# Mutating a nanobody against a MIP18 family-like protein

Target, a MIP18 family-like domain-containing protein from Pseudomonadota: MSLPSEDALRGALRTVIDPEVGLNIVDLGLVYGIDLHDGGVTVRLTMTSPACPMGDLVMDEARAALEPLVPDPYDLELQLVWEPPWSPALMTPGAKATLGWDE

Starting nanobody: EVQLLESGGGEVQPGGSLRLSCAASGFEDRKYLSSWYRQAPGKQREWVSTIQLNGTTNYAESVKGRFTISRDNAKNTLYLQMSSLRAEDTAVYYCATLVFERIGGLDLMEYYWGQGTLVTVKP

Modelled complex:
Amino acid sequence: MSLPSEDALRGALRTVIDPEVGLNIVDLGLVYGIDLHDGGVTVRLTMTSPACPMGDLVMDEARAALEPLVPDPYDLELQLVWEPPWSPALMTPGAKATLGWDE
Amino acid sequence: EVQLLESGGGEVQPGGSLRLSCAASGFEDRKYLSSWYRQAPGKQREWVSTIQLNGTTNYAESVKGRFTISRDNAKNTLYLQMSSLRAEDTAVYYCATLVFERIGGLDLMEYYWGQGTLVTVKP
């Protein structure tokens, strides 16, 4: 079995909702990177603030969404990262419009 | 300066209702979202509900259908209408606001918290 594409992994991540904001984590700009490598997949995620109490929940849901797409013997690693700090500028134009945060 | 002050907590029988208020000031037309969180003794702080600047609301599954979040922009006050209260709803309830900040040319989101108001649902 081969690893899925980055697009397929990103598509699965679109099912993961930040419950406080109510939008998926891809459109919010919370997915900093998806690395496909010989050992599997590494996904770098952030949150809207380091003080956000929802981090563990979002990470658990992201793992649940991605795990079915990453077959043995490959590993799935999720990293919660804080550099660079998230800002509203990282949201898609559609997400900004939905929240009323247009520039 | 952002200031948040909760009120409206108290003791109530199971099945009862309470309305919590959070008086807010200091946003100065910044973008934000407002939430209620709660913390029972010995437990981690738990998200309850959020209302966004555009009025969109979200609820934790445990309170959906029983709690309603709202905001009165003229009074700058956030509300949580709680009904069908249960013993597990006993907690200190916190008003929280995640505010867009521009500090030294950096765009950041910052949490501001009130001091909490206690809700006790008697067994």

The site consists mostly of loops. Target Glu20 takes hydrogen bonds from binder Ser35, Tyr37, Thr50 and Tyr111, while the target's Pro53, Trp86, Pro88, Leu99 and Trp101 offer nonpolar surface. Numbering is sequential along each chain and follows no antibody scheme.

All structures and binding effects here are computed predictions, with no laboratory measurement behind them. Each candidate is made from, and compared with, the best design so far, called the incumbent.

## 1. Y111A

Binder Tyr111, in CDR3, hydrogen-bonds to target Glu20 and packs against it, Ser49, Ala51, Cys52 and Pro53. With alanine here, predicted binding is sharply reduced, and the starting design remains the incumbent. No reliable pose emerges, probably because a methyl group replaces neither the ring's packing nor its hydroxyl.

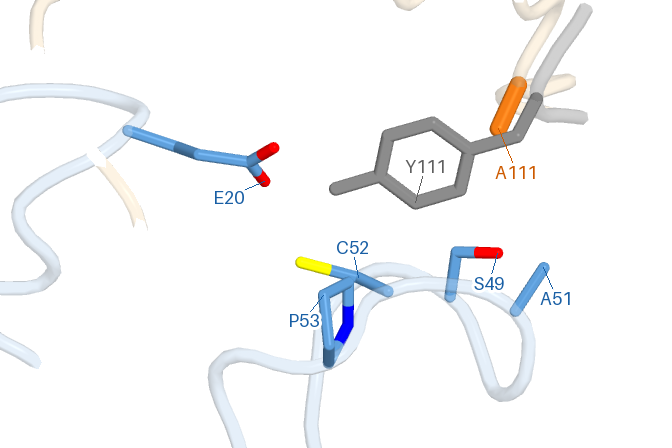
Y111A beside target Glu20, Ser49, Ala51, Cys52 and Pro53, with the old side chain gray, the new one orange and target residues blue. Dashes in these pictures mark polar contacts in a single prediction; the text follows the consensus of the predictions, so the two can differ.

## 2. Y32S, S35L, N58T

In CDR1, Tyr32 grazes target Trp101 and Ser35 hydrogen-bonds to target Glu20. In CDR2, Asn58 skims the target loop from Pro19 to Gly22. The modelled interface improves, and this candidate becomes the incumbent.

Leu35 packs against Glu20, while Ser32 and Thr58 stay peripheral. Binder Lys31 gains contact with target Pro88 and a salt bridge to Glu103, and binder Leu33 trades Glu20 for Trp101. The new packing and charge pairing may both help, but no single mutation can be credited.

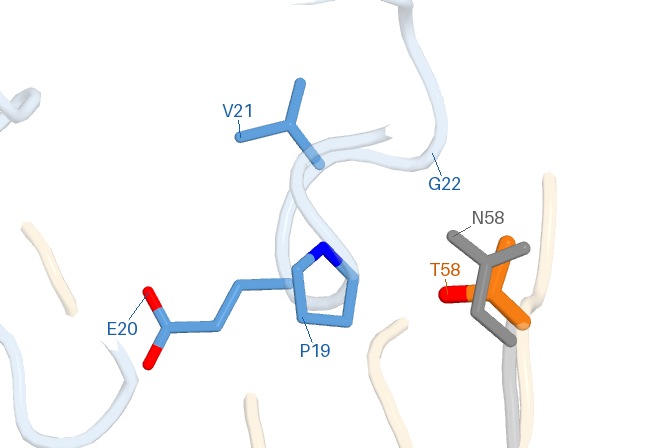
N58T beside target Pro19, Glu20, Val21 and Gly22.

## 3. L33Y

Leu33 of CDR1 rests against target Val21 and Trp101. Tyrosine leaves predicted binding essentially unchanged and is not kept. Its ring holds only Trp101. Binder Asn54 gains packing on target Leu99 and Gly100, but Lys31 loses target Pro88 and Glu103, and Gln52 loses its hydrogen bond to the Val21 backbone. Gains and losses plausibly cancel.

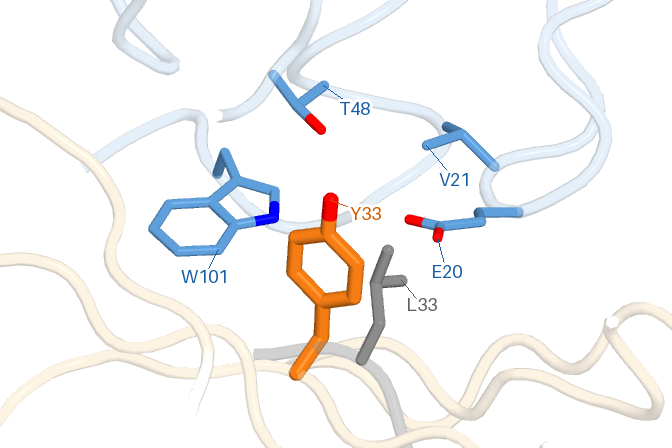
L33Y with target Glu20, Val21, Thr48 and Trp101.

## 4. M109F

CDR3's Met109 lies against target Trp86, Pro88 and Trp101, and its backbone hydrogen-bonds to target Ser49. The modelled interface deteriorates severely, so the incumbent stands. The nanobody cannot be placed with confidence. Flexible methionine may fit among these target rings in a way that a rigid phenyl group cannot.

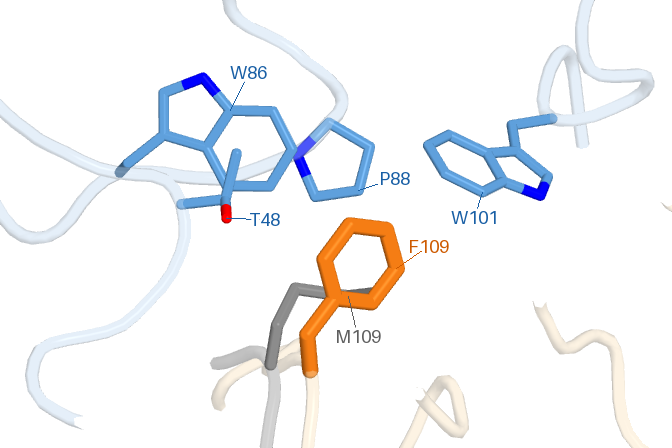
M109F among target Thr48, Trp86, Pro88 and Trp101.

## 5. K31Y, L98Y

Lys31 in CDR1 pairs with target Glu103 and contacts Pro88 and Trp101. Leu98 in CDR3 only brushes target Glu20, Thr48 and Ser49. Predicted binding is greatly reduced, and both mutations are dropped. Without a dependable pose, the lost charge and crowding at position 98 are both possible causes.

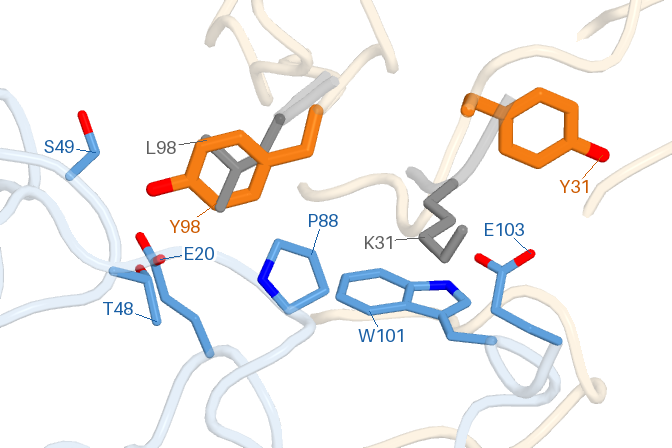
K31Y and L98Y laid onto the earlier design's pose, near target Glu20, Thr48, Ser49, Pro88, Trp101 and Glu103.

## 6. L53F, L98T

Binder Leu53, in CDR2, makes glancing contact with target Trp101, as binder Leu98 does with target Glu20, Thr48 and Ser49. This pair strongly reduces predicted binding and is discarded. The pose becomes uncertain, which such faint original contacts do not explain. Either leucine might support the nanobody's own loops.

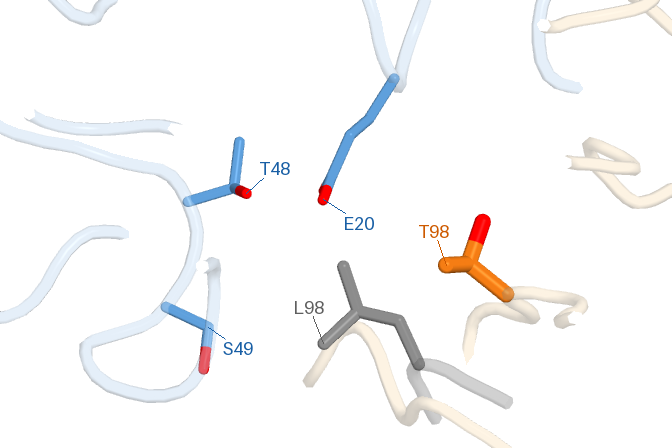
L98T near target Glu20, Thr48 and Ser49.

## 7. T58N, F100L

Thr58 in CDR2, lightly touching target Pro19, Glu20 and Gly22, reverts to asparagine. Phe100 in CDR3, resting on target Pro88, becomes leucine. Predicted binding is improved, and both mutations carry forward.

Asn58 now hydrogen-bonds to the backbone of target Val21, which it does not do in the starting design. Leu100 keeps the Pro88 contact, though binder Met109 loses its own. The added bond is a plausible contributor, but the two mutations are not separated.

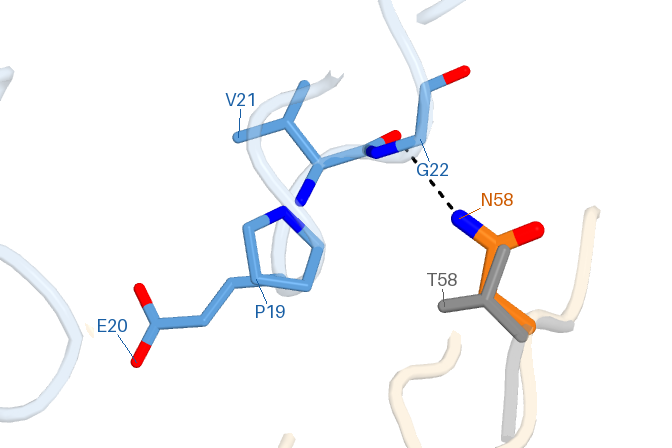
T58N alongside target Pro19, Glu20, Val21 and Gly22.

## 8. K31L, D107M

Binder Lys31 leans on target Trp101 and forms the salt bridge to Glu103, while Asp107 in CDR3 just reaches target Trp86 and Ser87. The modelled interface deteriorates markedly, leaving the incumbent in place. Leu31 retains Trp101 but cannot pair with a carboxylate, and Met107 merely skims target Trp86, Ser87 and Pro88. The missing salt bridge is the likelier cause, though D107M may contribute.

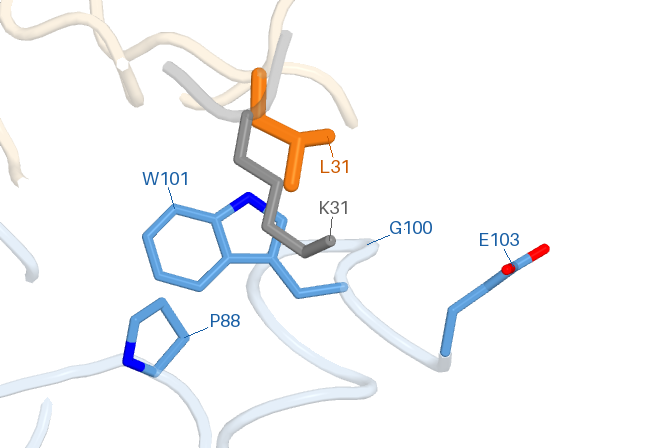
K31L with target Pro88, Gly100, Trp101 and Glu103.

## 9. L35T

Leu35 in CDR1 packs against target Glu20. Threonine reduces predicted binding by a wide margin, so leucine stays. The shorter side chain hardly reaches Glu20, suggesting that nonpolar reach matters more here than a hydroxyl, even beside a charged residue.

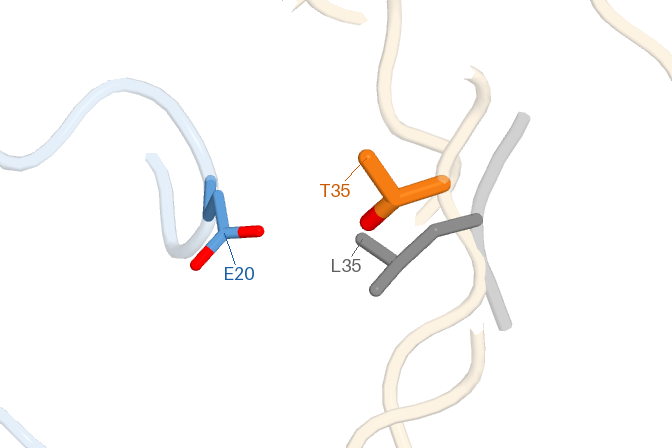
L35T next to target Glu20.

## 10. L53F, L100I, L108V

Binder Leu53 grazes target Trp101, and CDR3's Leu100 and Leu108 sit on target Pro88 and Pro85, respectively. Predicted binding is heavily reduced, and none of the mutations is retained. No trustworthy pose results. Branching close to the backbone might distort CDR3, but L53F, also present in candidate 6, could equally be responsible.

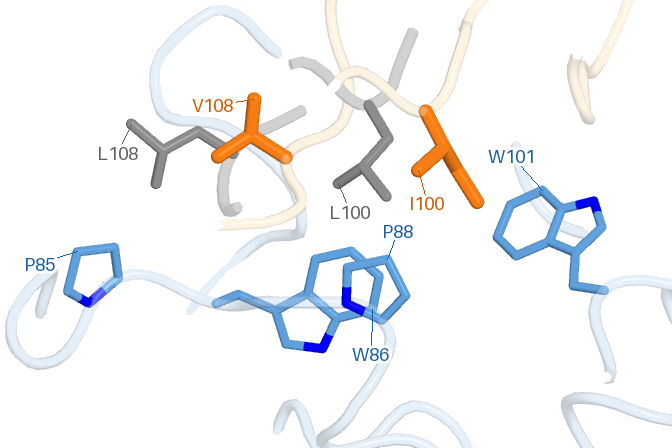
L100I and L108V with target Pro85, Trp86, Pro88 and Trp101.

## 11. L106N

Leu106 in CDR3 has only marginal contact with target Pro85. The modelled interface deteriorates with asparagine, and the incumbent holds. Asn106 makes no persistent target contact. Even light nonpolar cover near the proline may be useful, or the mutation may alter the loop's shape.

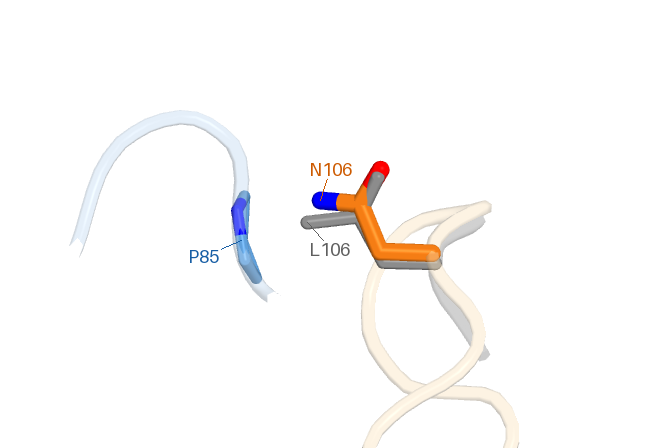
L106N near target Pro85.

## 12. Q52L

In CDR2, Gln52 hydrogen-bonds to the backbone of target Val21 and contacts target Leu99. Leucine improves predicted binding, making this candidate the incumbent. Leu52 gives up the hydrogen bond and keeps the packing. A nonpolar partner probably suits Leu99 better, and binder Asn58 still supplies a bond to the Val21 backbone.

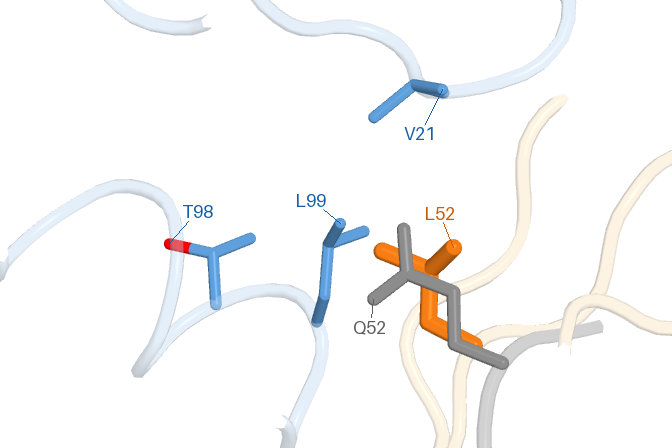
Q52L with target Val21, Thr98 and Leu99.

## 13. L33V, Y111K

Binder Leu33 contacts target Trp101. Binder Tyr111 bonds to target Glu20 and covers Ser49, Ala51, Cys52 and Pro53. A large reduction in predicted binding follows, and the candidate is set aside. Its placement is uncertain. Lysine could in principle pair with Glu20, but losing the ring probably costs more, consistent with Y111A. L33V may add to the loss.

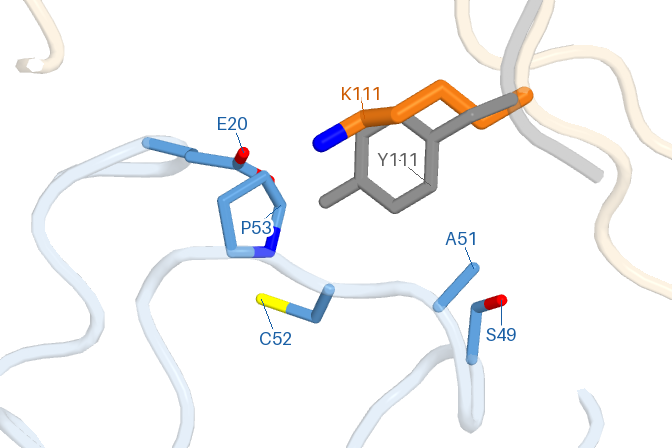
Y111K laid onto the earlier design's pose, beside target Glu20, Ser49, Ala51, Cys52 and Pro53.

## 14. S32I, N58L

In the incumbent, the backbone of Ser32 hydrogen-bonds to target Trp101, and Asn58 bonds to the backbone of target Val21. The modelled interface deteriorates sharply, so neither mutation is kept. Ile32 only brushes Trp101, Leu58 packs against Val21 without bonding, and binder Lys31 loses target Glu103. The combined loss of polar contacts likely outweighs the packing.

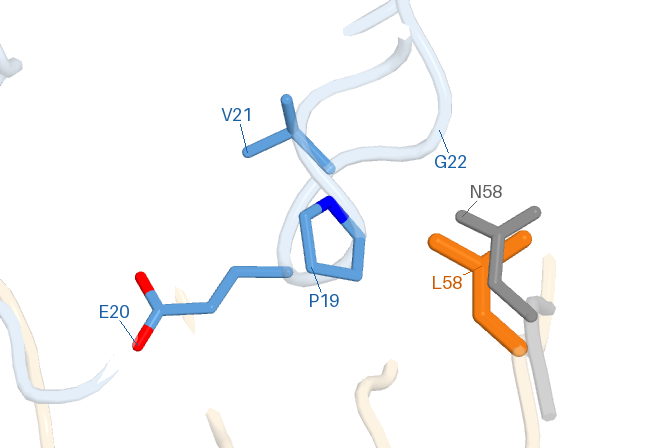
N58L beside target Pro19, Glu20, Val21 and Gly22.

## 15. L98I, L108H

Within CDR3, Leu98 lightly touches target Glu20, Thr48 and Ser49, and Leu108 rests on target Pro85. Predicted binding is much reduced, and the incumbent remains. Ile98 grazes only Glu20, His108 finds no steady partner, and binder Met109 picks up target Thr48. Uncovering Pro85 may be the cost, although every candidate altering Leu98 so far also fares badly.

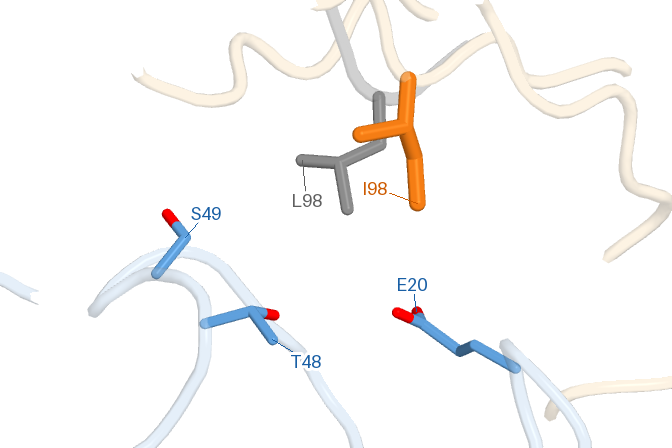
L98I near target Glu20, Thr48 and Ser49.

## 16. K31M, L35R, L100W

Binder Lys31 engages target Trp101 and Glu103, while Leu35 and Leu100 pack against target Glu20 and Pro88, respectively. Together the mutations greatly reduce predicted binding and are dropped. No reliable pose is available. Arginine might complement Glu20, but could crowd its existing partners. The lost lysine charge and the bulky tryptophan are other possible causes.

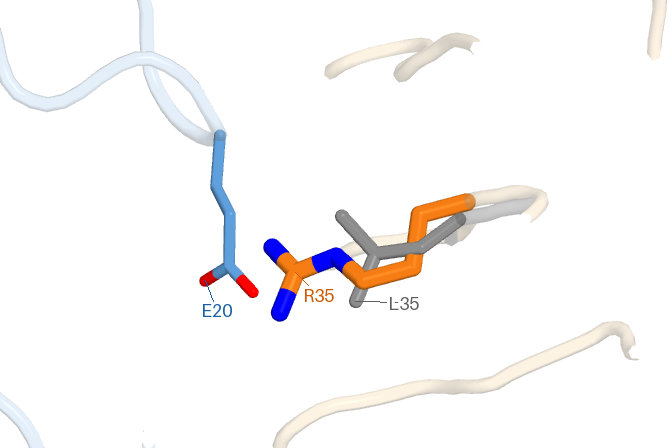
L35R laid onto the earlier design's pose, next to target Glu20.

## 17. L100I

Leu100 in CDR3 lies on target Pro88. With its isomer, predicted binding is reduced, and leucine is retained. Ile100 contacts both Pro88 and target Trp101, and binder Met109 gains target Thr48, so the contacts do not explain the loss. Isoleucine's branching may strain the loop.

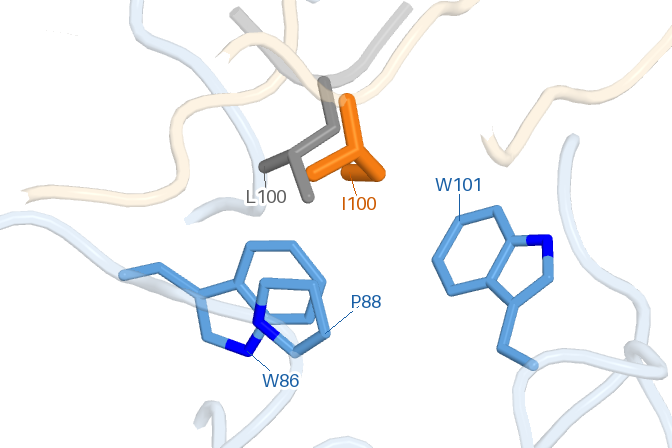
L100I with target Trp86, Pro88 and Trp101.

## The resulting design

Candidate 12 is the best overall, carrying Y32S, S35L, Q52L and F100L. Its predicted binding is greatly improved over the start, and its interface is modelled with confidence.

Final sequence: EVQLLESGGGEVQPGGSLRLSCAASGFEDRKSLSLWYRQAPGKQREWVSTILLNGTTNYAESVKGRFTISRDNAKNTLYLQMSSLRAEDTAVYYCATLVLERIGGLDLMEYYWGQGTLVTVKP

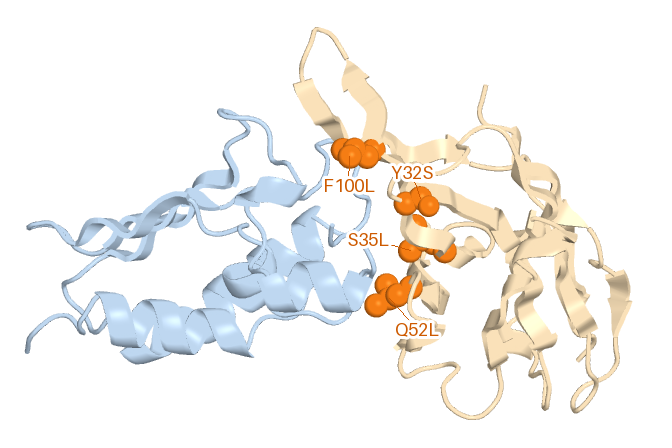
The whole final complex, with the target pale blue, the binder pale orange and side chains that differ from the start as orange spheres.

## What this target wants from a binder

The predictions favor surrounding target Glu20 with both hydrogen bonds and packing. Binder Tyr111 and Leu35 have the clearest support from single mutations. Binder Tyr37, Trp47, Thr50 and Trp113 complete the patch around target Glu20 and Pro53, though they are untested.

On the target's nonpolar surface, the predictions favor aliphatic binder side chains of particular shapes: Met109 against Trp86 and Trp101, Leu52 on Leu99, Leu100 on Pro88, and Leu106 and probably Leu108 near Pro85. The favored polar links join binder Lys31 to target Glu103, Asn58 to the target's Val21 backbone, and the Ser32 backbone to target Trp101, although that evidence comes from combined mutations.

The predictions argue against removing the ring at binder position 111, shortening Leu35, or placing phenylalanine at 109 or isoleucine at 100. Leu53 and Leu98 are safest left alone, though neither is tested singly. Extra contacts do not guarantee a better modelled interface, and side-chain fit appears to matter more.